Side-chain swaps in a minibinder against a bacterial thioredoxin-family target

The target is a Terrabacteria group protein annotated as "thiol-disulfide isomerase and thioredoxins", or possibly one domain of it.

Target sequence: MTEIQILLAFMRQSKRKSIKRSSLERWFETNDYWIKERQLKLFQQLQRSKVLRIMENGEIIRVEAMQEYFMLFDYMQTQRKSQLAKDQLKRWIAEQSAWHAKKTERLIRQLHCTETMKVTEFGVVISHEKQKKGENGWQKVQQIRA

Starting minibinder: SEAERLFRELKRLMYKLFALFDDDDDDDDDDDDEKEALIREIIRLMKRILSSGDASDSIRFQVRFMAVFFDEDYLAELQ

Structure prediction before any mutation:
Amino acid sequence: MTEIQILLAFMRQSKRKSIKRSSLERWFETNDYWIKERQLKLFQQLQRSKVLRIMENGEIIRVEAMQEYFMLFDYMQTQRKSQLAKDQLKRWIAEQSAWHAKKTERLIRQLHCTETMKVTEFGVVISHEKQKKGENGWQKVQQIRA
Amino acid sequence: SEAERLFRELKRLMYKLFALFDDDDDDDDDDDDEKEALIREIIRLMKRILSSGDASDSIRFQVRFMAVFFDEDYLAELQ
């Protein structure tokens, strides 16, 4: 099995849709398999992956775990809004009647780990700024390896 | 316009992709070829829209937002 297949198997077995960088680093420390060379291979594989995504804050997320984040973005674009107040966000979430609390928790986590669409003290804001290459989690991993 | 038609198709494909992942929530089922083909079509369509001369700034922003869901190498190619 490749390094990324081992990570994906771990996430499926632990029923995780995402893993924080700090949790991943602790996971590496619990097993002699994860020598620095294998960690590098993993992150090289993550760059090419279509099923796992490194978010702007360095968190690794399974692609299906981002559906709710995309739905909110699409809603805001359809409404031509770059901001939603907290009450508006709560109402929109309540209107997603098929959502269990787990889906709402996933959305809130995603909003805290990206800069393109994020929770602020005023609600949810979509940034129209250009993508920031320097805030890519891959760059942080490269620095840890070096 | 052509860009608007392509963008509506792109959104349809994105929701189709998410539906495929939802149906396969906990099982490691081998629809991987179907998912892979859909991802490739989505990336192809995104490139067509961005290289188009008639895509609005709003469409271009939304396509670049959608690119966040895919590999960093693809994002570099879109720049």

All structures and binding outcomes here are predictions drawn from modelled interfaces, not measurements.

The first round makes the binder swaps F61->E/V68->F, both in helix 3. F61 rests against target F73, I126, S127 and H128, while V68 only grazes target R53. Modelled with the target, the variant appears to be a far weaker binder than the starting design, which remains the parent sequence. No reliable pose emerges. Placing a charge on a largely nonpolar patch is a plausible cause, though the added bulk at position 68 may contribute.

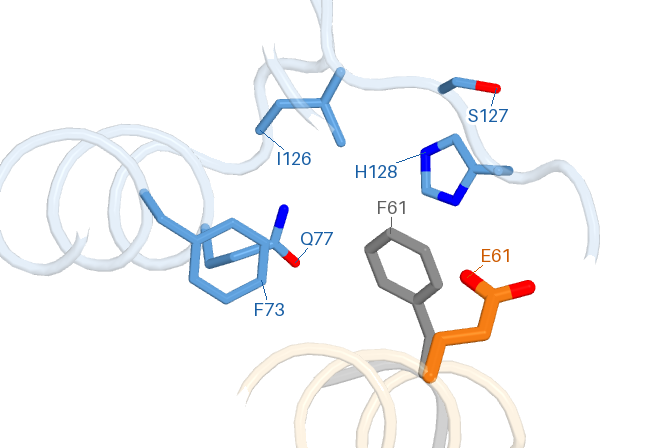
F61->E overlaid on the earlier pose near target F73, I126 and H128, with the old side chain gray, the new one orange and target residues blue. In every panel, a dashed line is a polar contact in that particular model; only those that persist from model to model count as bonds in the text.

Round two tries D71->P in the loop after helix 3, where the aspartate touches target Q47 and R48 and hydrogen-bonds to the backbone of target S49. Following this swap, predicted binding is greatly enhanced, and the variant becomes the parent sequence. The binder repositions, with P71 against target R48. Since the hydrogen bond is lost, the gain may come from proline stiffening the loop in a favorable shape.

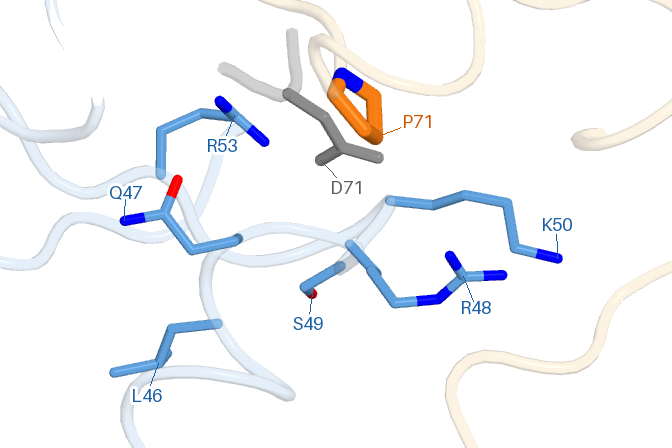
D71->P beside target Q47, R48, S49 and K50.

Round three introduces F65->N/M66->K in helix 3. Binder F65 contacts target Y69, F73 and T116, and binder M66 lies on target F70. Against the parent sequence, the pair is predicted to lose heavily on binding. The binder cannot be placed with confidence, probably because polar side chains suit this aromatic surface poorly.

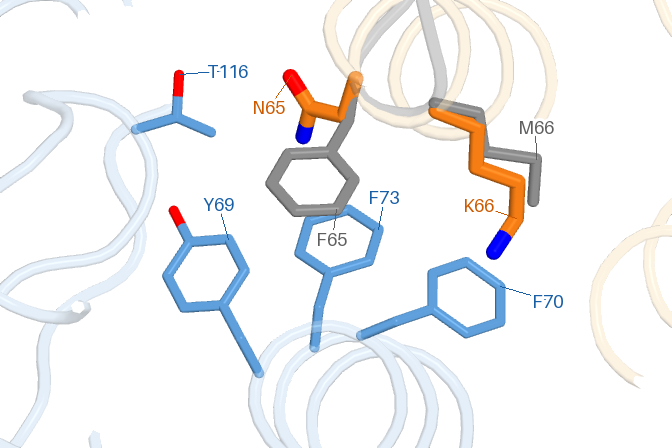
F65->N/M66->K overlaid on the earlier pose, with target Y69, F70, F73 and T116.

Round four makes F65->I alone, replacing the same ring beside target Y69, F73 and T116. The change badly hurts computed binding and leaves no dependable pose. Hydrophobicity alone seems insufficient here: a shorter, branched side chain presumably cannot reproduce the broad contact of a flat ring.

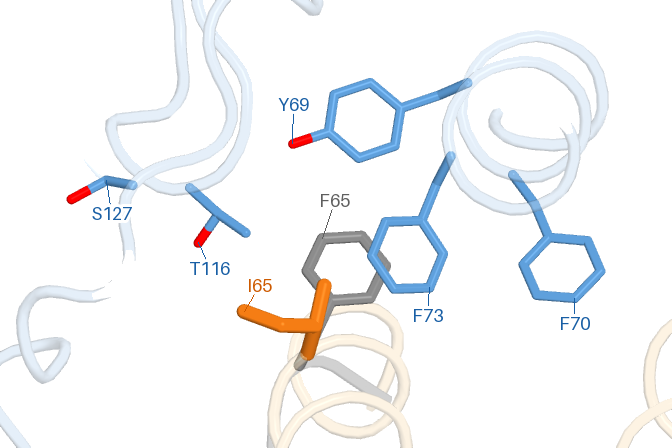
F65->I among target Y69, F70, F73 and T116.

Round five tests D28->Q in the binder's acidic loop, at a residue that just brushes target L8. With this swap, the design is expected to bind about as well as before, and the parent sequence stands. Q28 lightly touches target R62 and E64. Nearby, binder D23 gains a backbone hydrogen bond with target K17 and a salt bridge with target R106, while binder D26 trades its salt bridge with target R12 for simple packing. This suggests a pliable loop with interchangeable contacts.

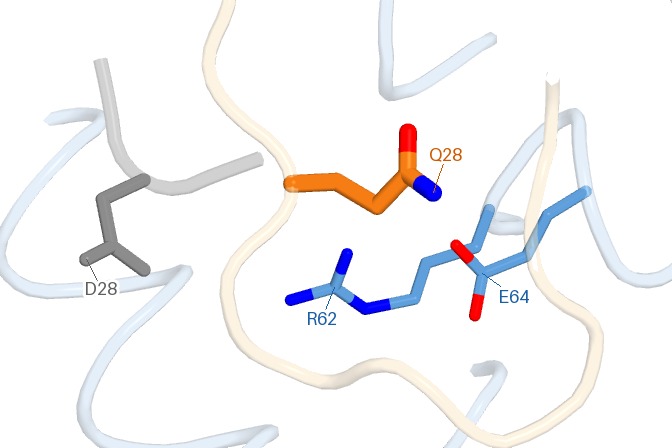
D28->Q near target R62 and E64, with the old binder overlaid on the new pose.

Round six combines F61->Y/D73->S. In the parent sequence, F61 meets target F73, Q77, I126 and H128, and loop residue D73 forms a salt bridge with target R48. The modelled variant is seemingly a much weaker binder, with no well-defined placement. The added hydroxyl may fit poorly, or the salt bridge may be missed; the round cannot separate the two.

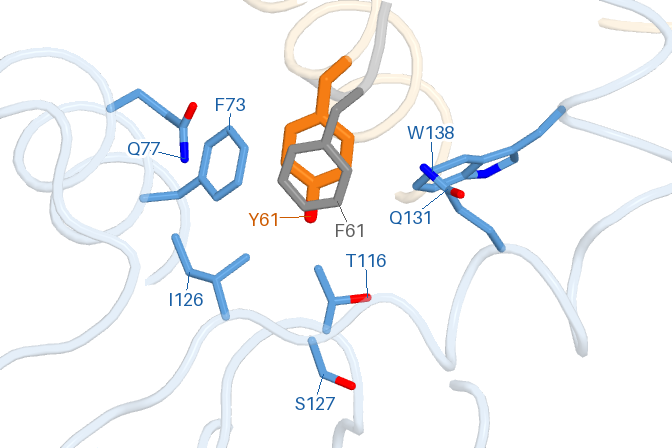
F61->Y with target F73, Q77, T116 and I126.

Round seven makes Y15->H/D30->F. Y15, in helix 1, lies against target F70 and M71 and hydrogen-bonds to target D74, while loop residue D30 hydrogen-bonds with target S49, K50 and V51. After these swaps, predicted binding is sharply reduced, and the pose is uncertain. Histidine has less reach than tyrosine, and phenylalanine lacks aspartate's hydrogen-bonding side chain, so either could be responsible.

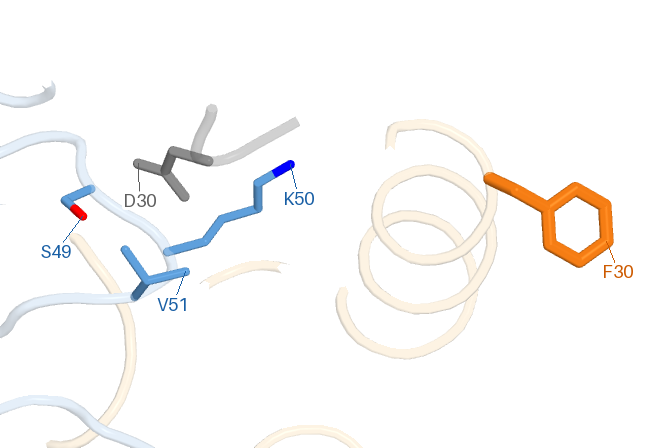
D30->F overlaid on the earlier pose beside target S49, K50 and V51.

Round eight tries F18->N in helix 1, where the ring sits against target M66, Q67 and F70. Relative to the parent sequence, it is expected to lose on binding by a wide margin. No convincing complex results, consistent with a small amide leaving nonpolar target surface uncovered.

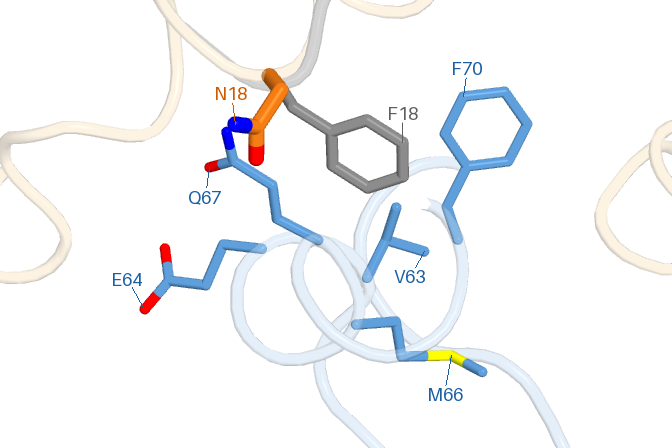
F18->N overlaid on the earlier pose, with target V63, M66, Q67 and F70.

Round nine pairs F18->Y/F69->I. Both binder rings touch target M66 and F70, and F69, in helix 3, also reaches target Y69. The double change severely harms modelled binding. Without a trustworthy pose, disruption of this shared aromatic cluster is only an inference, and neither swap can be singled out.

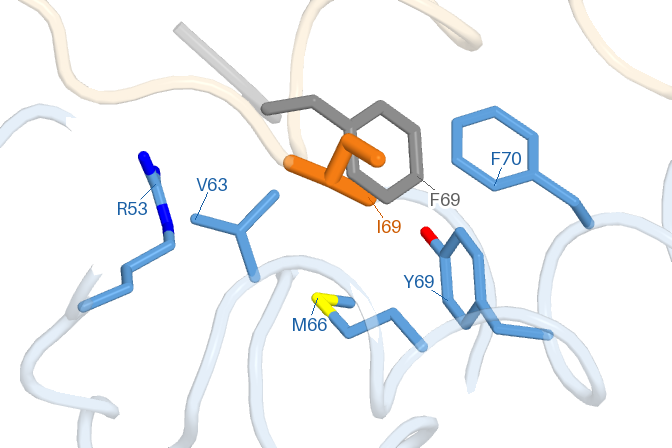
F69->I near target M66, Y69 and F70.

Round ten isolates F18->Y, at the ring facing target M66, Q67 and F70. The design ends up with far worse predicted binding, again without a secure pose. One hydroxyl thus suffices for a large loss, leaving the effect of F69->I unknown. Together with the asparagine result, this suggests a snug site that disfavors polar groups.

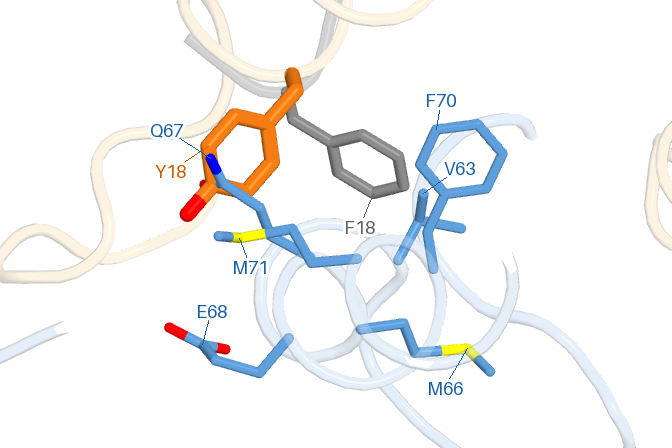
F18->Y overlaid on the earlier pose among target M66, Q67, F70 and M71.

Round eleven makes M66->Y/D73->Q. Binder M66 contacts target F70, and binder D73 pairs with the charge of target R48. In the modelled complex, the variant looks like a far weaker binder. Y66 still touches target F70 and adds a hydrogen bond to target D74, while Q73 touches target R48 without a salt bridge. The pose moves and gains some contacts, but binder K11 loses its salt bridge with target D74, and binder F61 leaves target Q77. The new contacts may not repay the lost charge pairs.

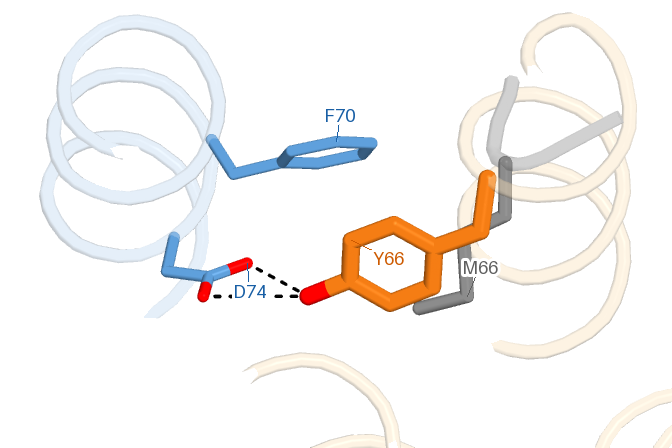
M66->Y beside target F70 and D74.

Round twelve introduces F21->L/Y74->S. F21, in helix 1, touches target V51, V63 and E64, and Y74, in helix 4, leans on target K50. Following these swaps, computed binding is enhanced, and both join P71 in the parent sequence. L21 retains target V63 and E64, whereas S74 makes no lasting contact. In the shifted pose, binder P71 reaches target K50, and binder E72 forms a backbone-to-backbone hydrogen bond with target Q47, although some contacts lapse, including the packing of binder D73 against target R48. Smaller side chains may let the loop settle closer, but neither swap can claim the gain alone.

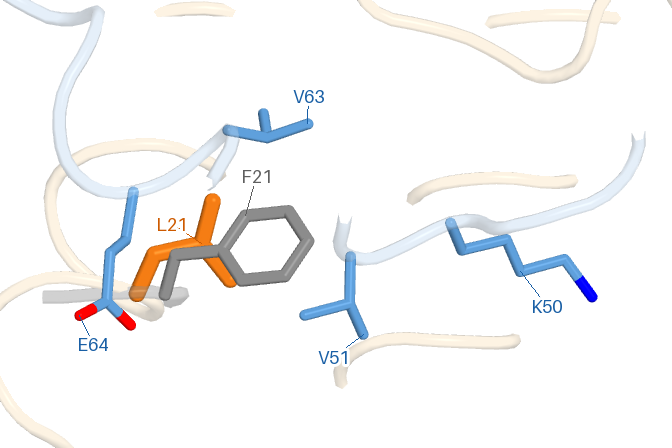
F21->L with target K50, V51, V63 and E64.

Round thirteen tests D24->Y, at an acidic-loop position with no persistent target contact. Against the new parent sequence, it is predicted to lose on binding. The tyrosine finds no stable partner either, so the contacts do not explain the decline.

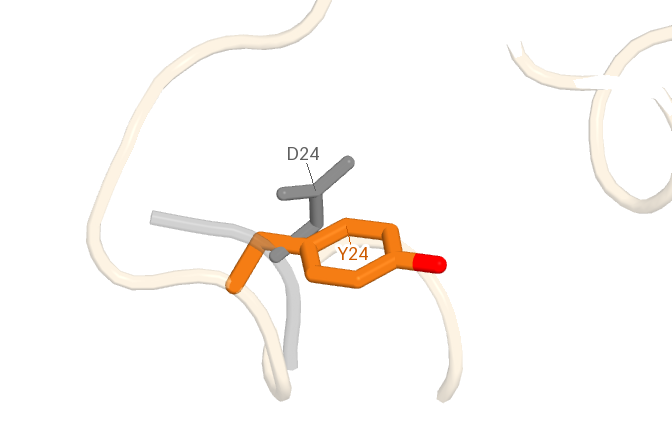
D24->Y, with no target residue close enough to draw.

Round fourteen combines K35->I/F70->H. K35, in helix 2, has no regular target contact, while the binder's loop residue F70 makes a backbone hydrogen bond to target R53. The change greatly hurts predicted binding. The binder shifts, and neither new residue holds on to the target. The lost hydrogen bond might matter, but its effect is confounded with the swap at position 35.

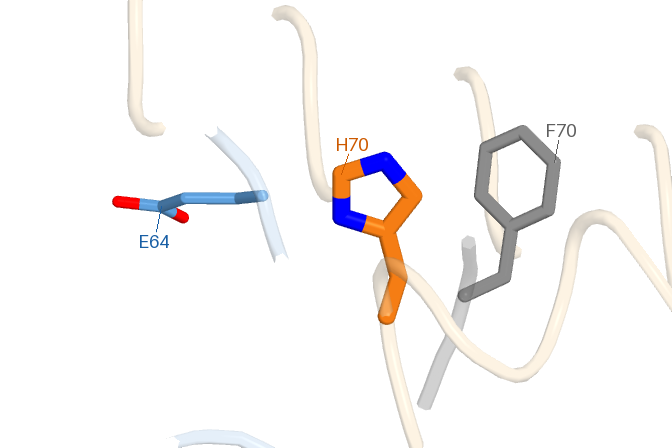
F70->H shown with target E64.

Round fifteen applies K35->I by itself, at that same noncontacting lysine. Here the design is computed to bind far worse, so the previous loss need not stem from the histidine. I35 does not engage the target, yet the pose changes: binder D22 approaches the like-charged target E64, binder V68 loses its backbone hydrogen bond to target R53, and binder E72 no longer packs against target Q47. The lysine may act indirectly, perhaps by balancing the binder's many nearby acidic residues.

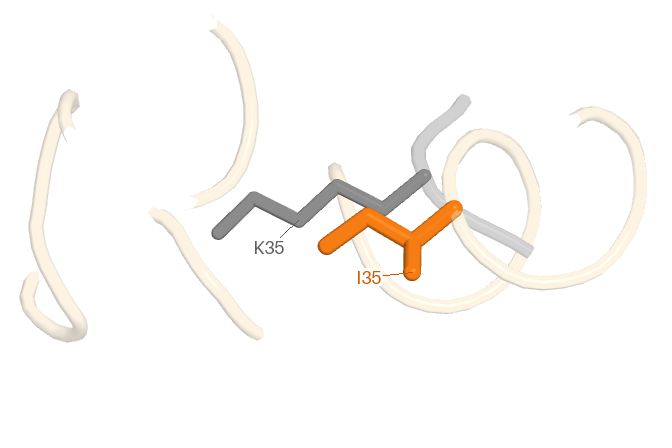
K35->I, with no target residue within drawing distance.

Round sixteen makes D22->E/S58->N. D22, in helix 1, skims target Q67, and S58, in helix 3, skims target Q77. Modelled in complex, the variant seems a weaker binder and is not kept. Both new residues remain marginal, with E22 also near target E64. Binder D27 gains a salt bridge with target R62, but the same V68 and E72 contacts vanish as in round fifteen, hinting that this stretch of the binder matters.

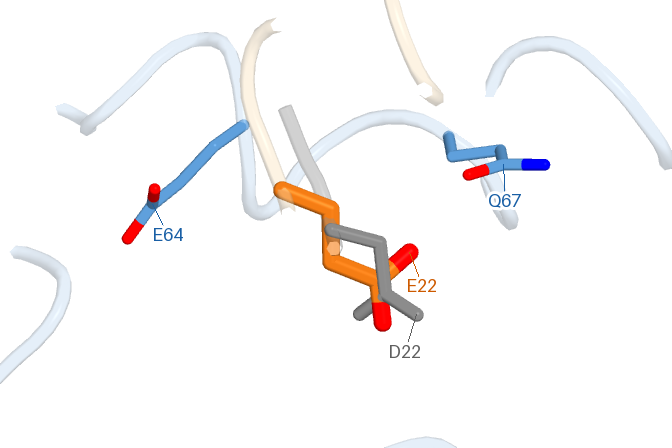
D22->E near target E64 and Q67.

The best design overall is that of round twelve, carrying F21->L/D71->P/Y74->S. Its interface is modelled with confidence, and its predicted binding is far better than that of the starting design.

Final sequence: SEAERLFRELKRLMYKLFALLDDDDDDDDDDDDEKEALIREIIRLMKRILSSGDASDSIRFQVRFMAVFFPEDSLAELQ

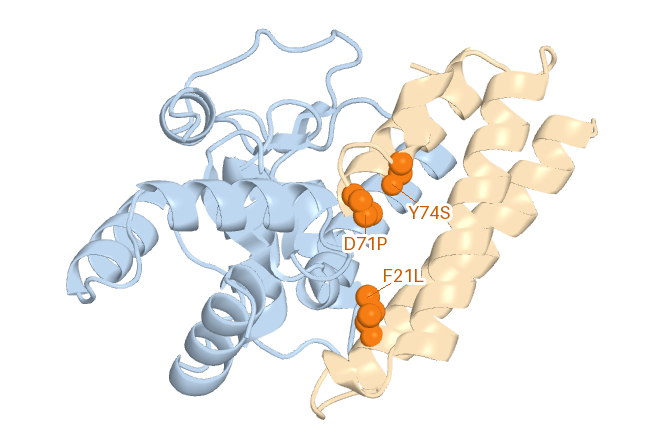
The final complex, with the target pale blue, the binder pale orange and side chains that differ from the start as orange spheres.

The predictions favor a binder that covers the target helix bearing M66, Y69, F70 and F73 with closely fitted nonpolar side chains. Single swaps support phenylalanine at binder positions 18 and 65. Paired swaps, less conclusively, support keeping binder F61, F69, M66 and Y15. Around this core, the best model has polar anchors: binder K11 and Y15 engage target D74, binder E36 pairs with target K50, and the binder backbone at positions 68, 70 and 72 hydrogen-bonds with target R53 or Q47. Proline is favored at binder position 71, as is the combination of leucine at 21 and serine at 74. The predictions argue against adding charges or hydroxyls to the core, shrinking its central rings, or assuming that binder residues without target contacts, such as D24 and K35, can freely become hydrophobic.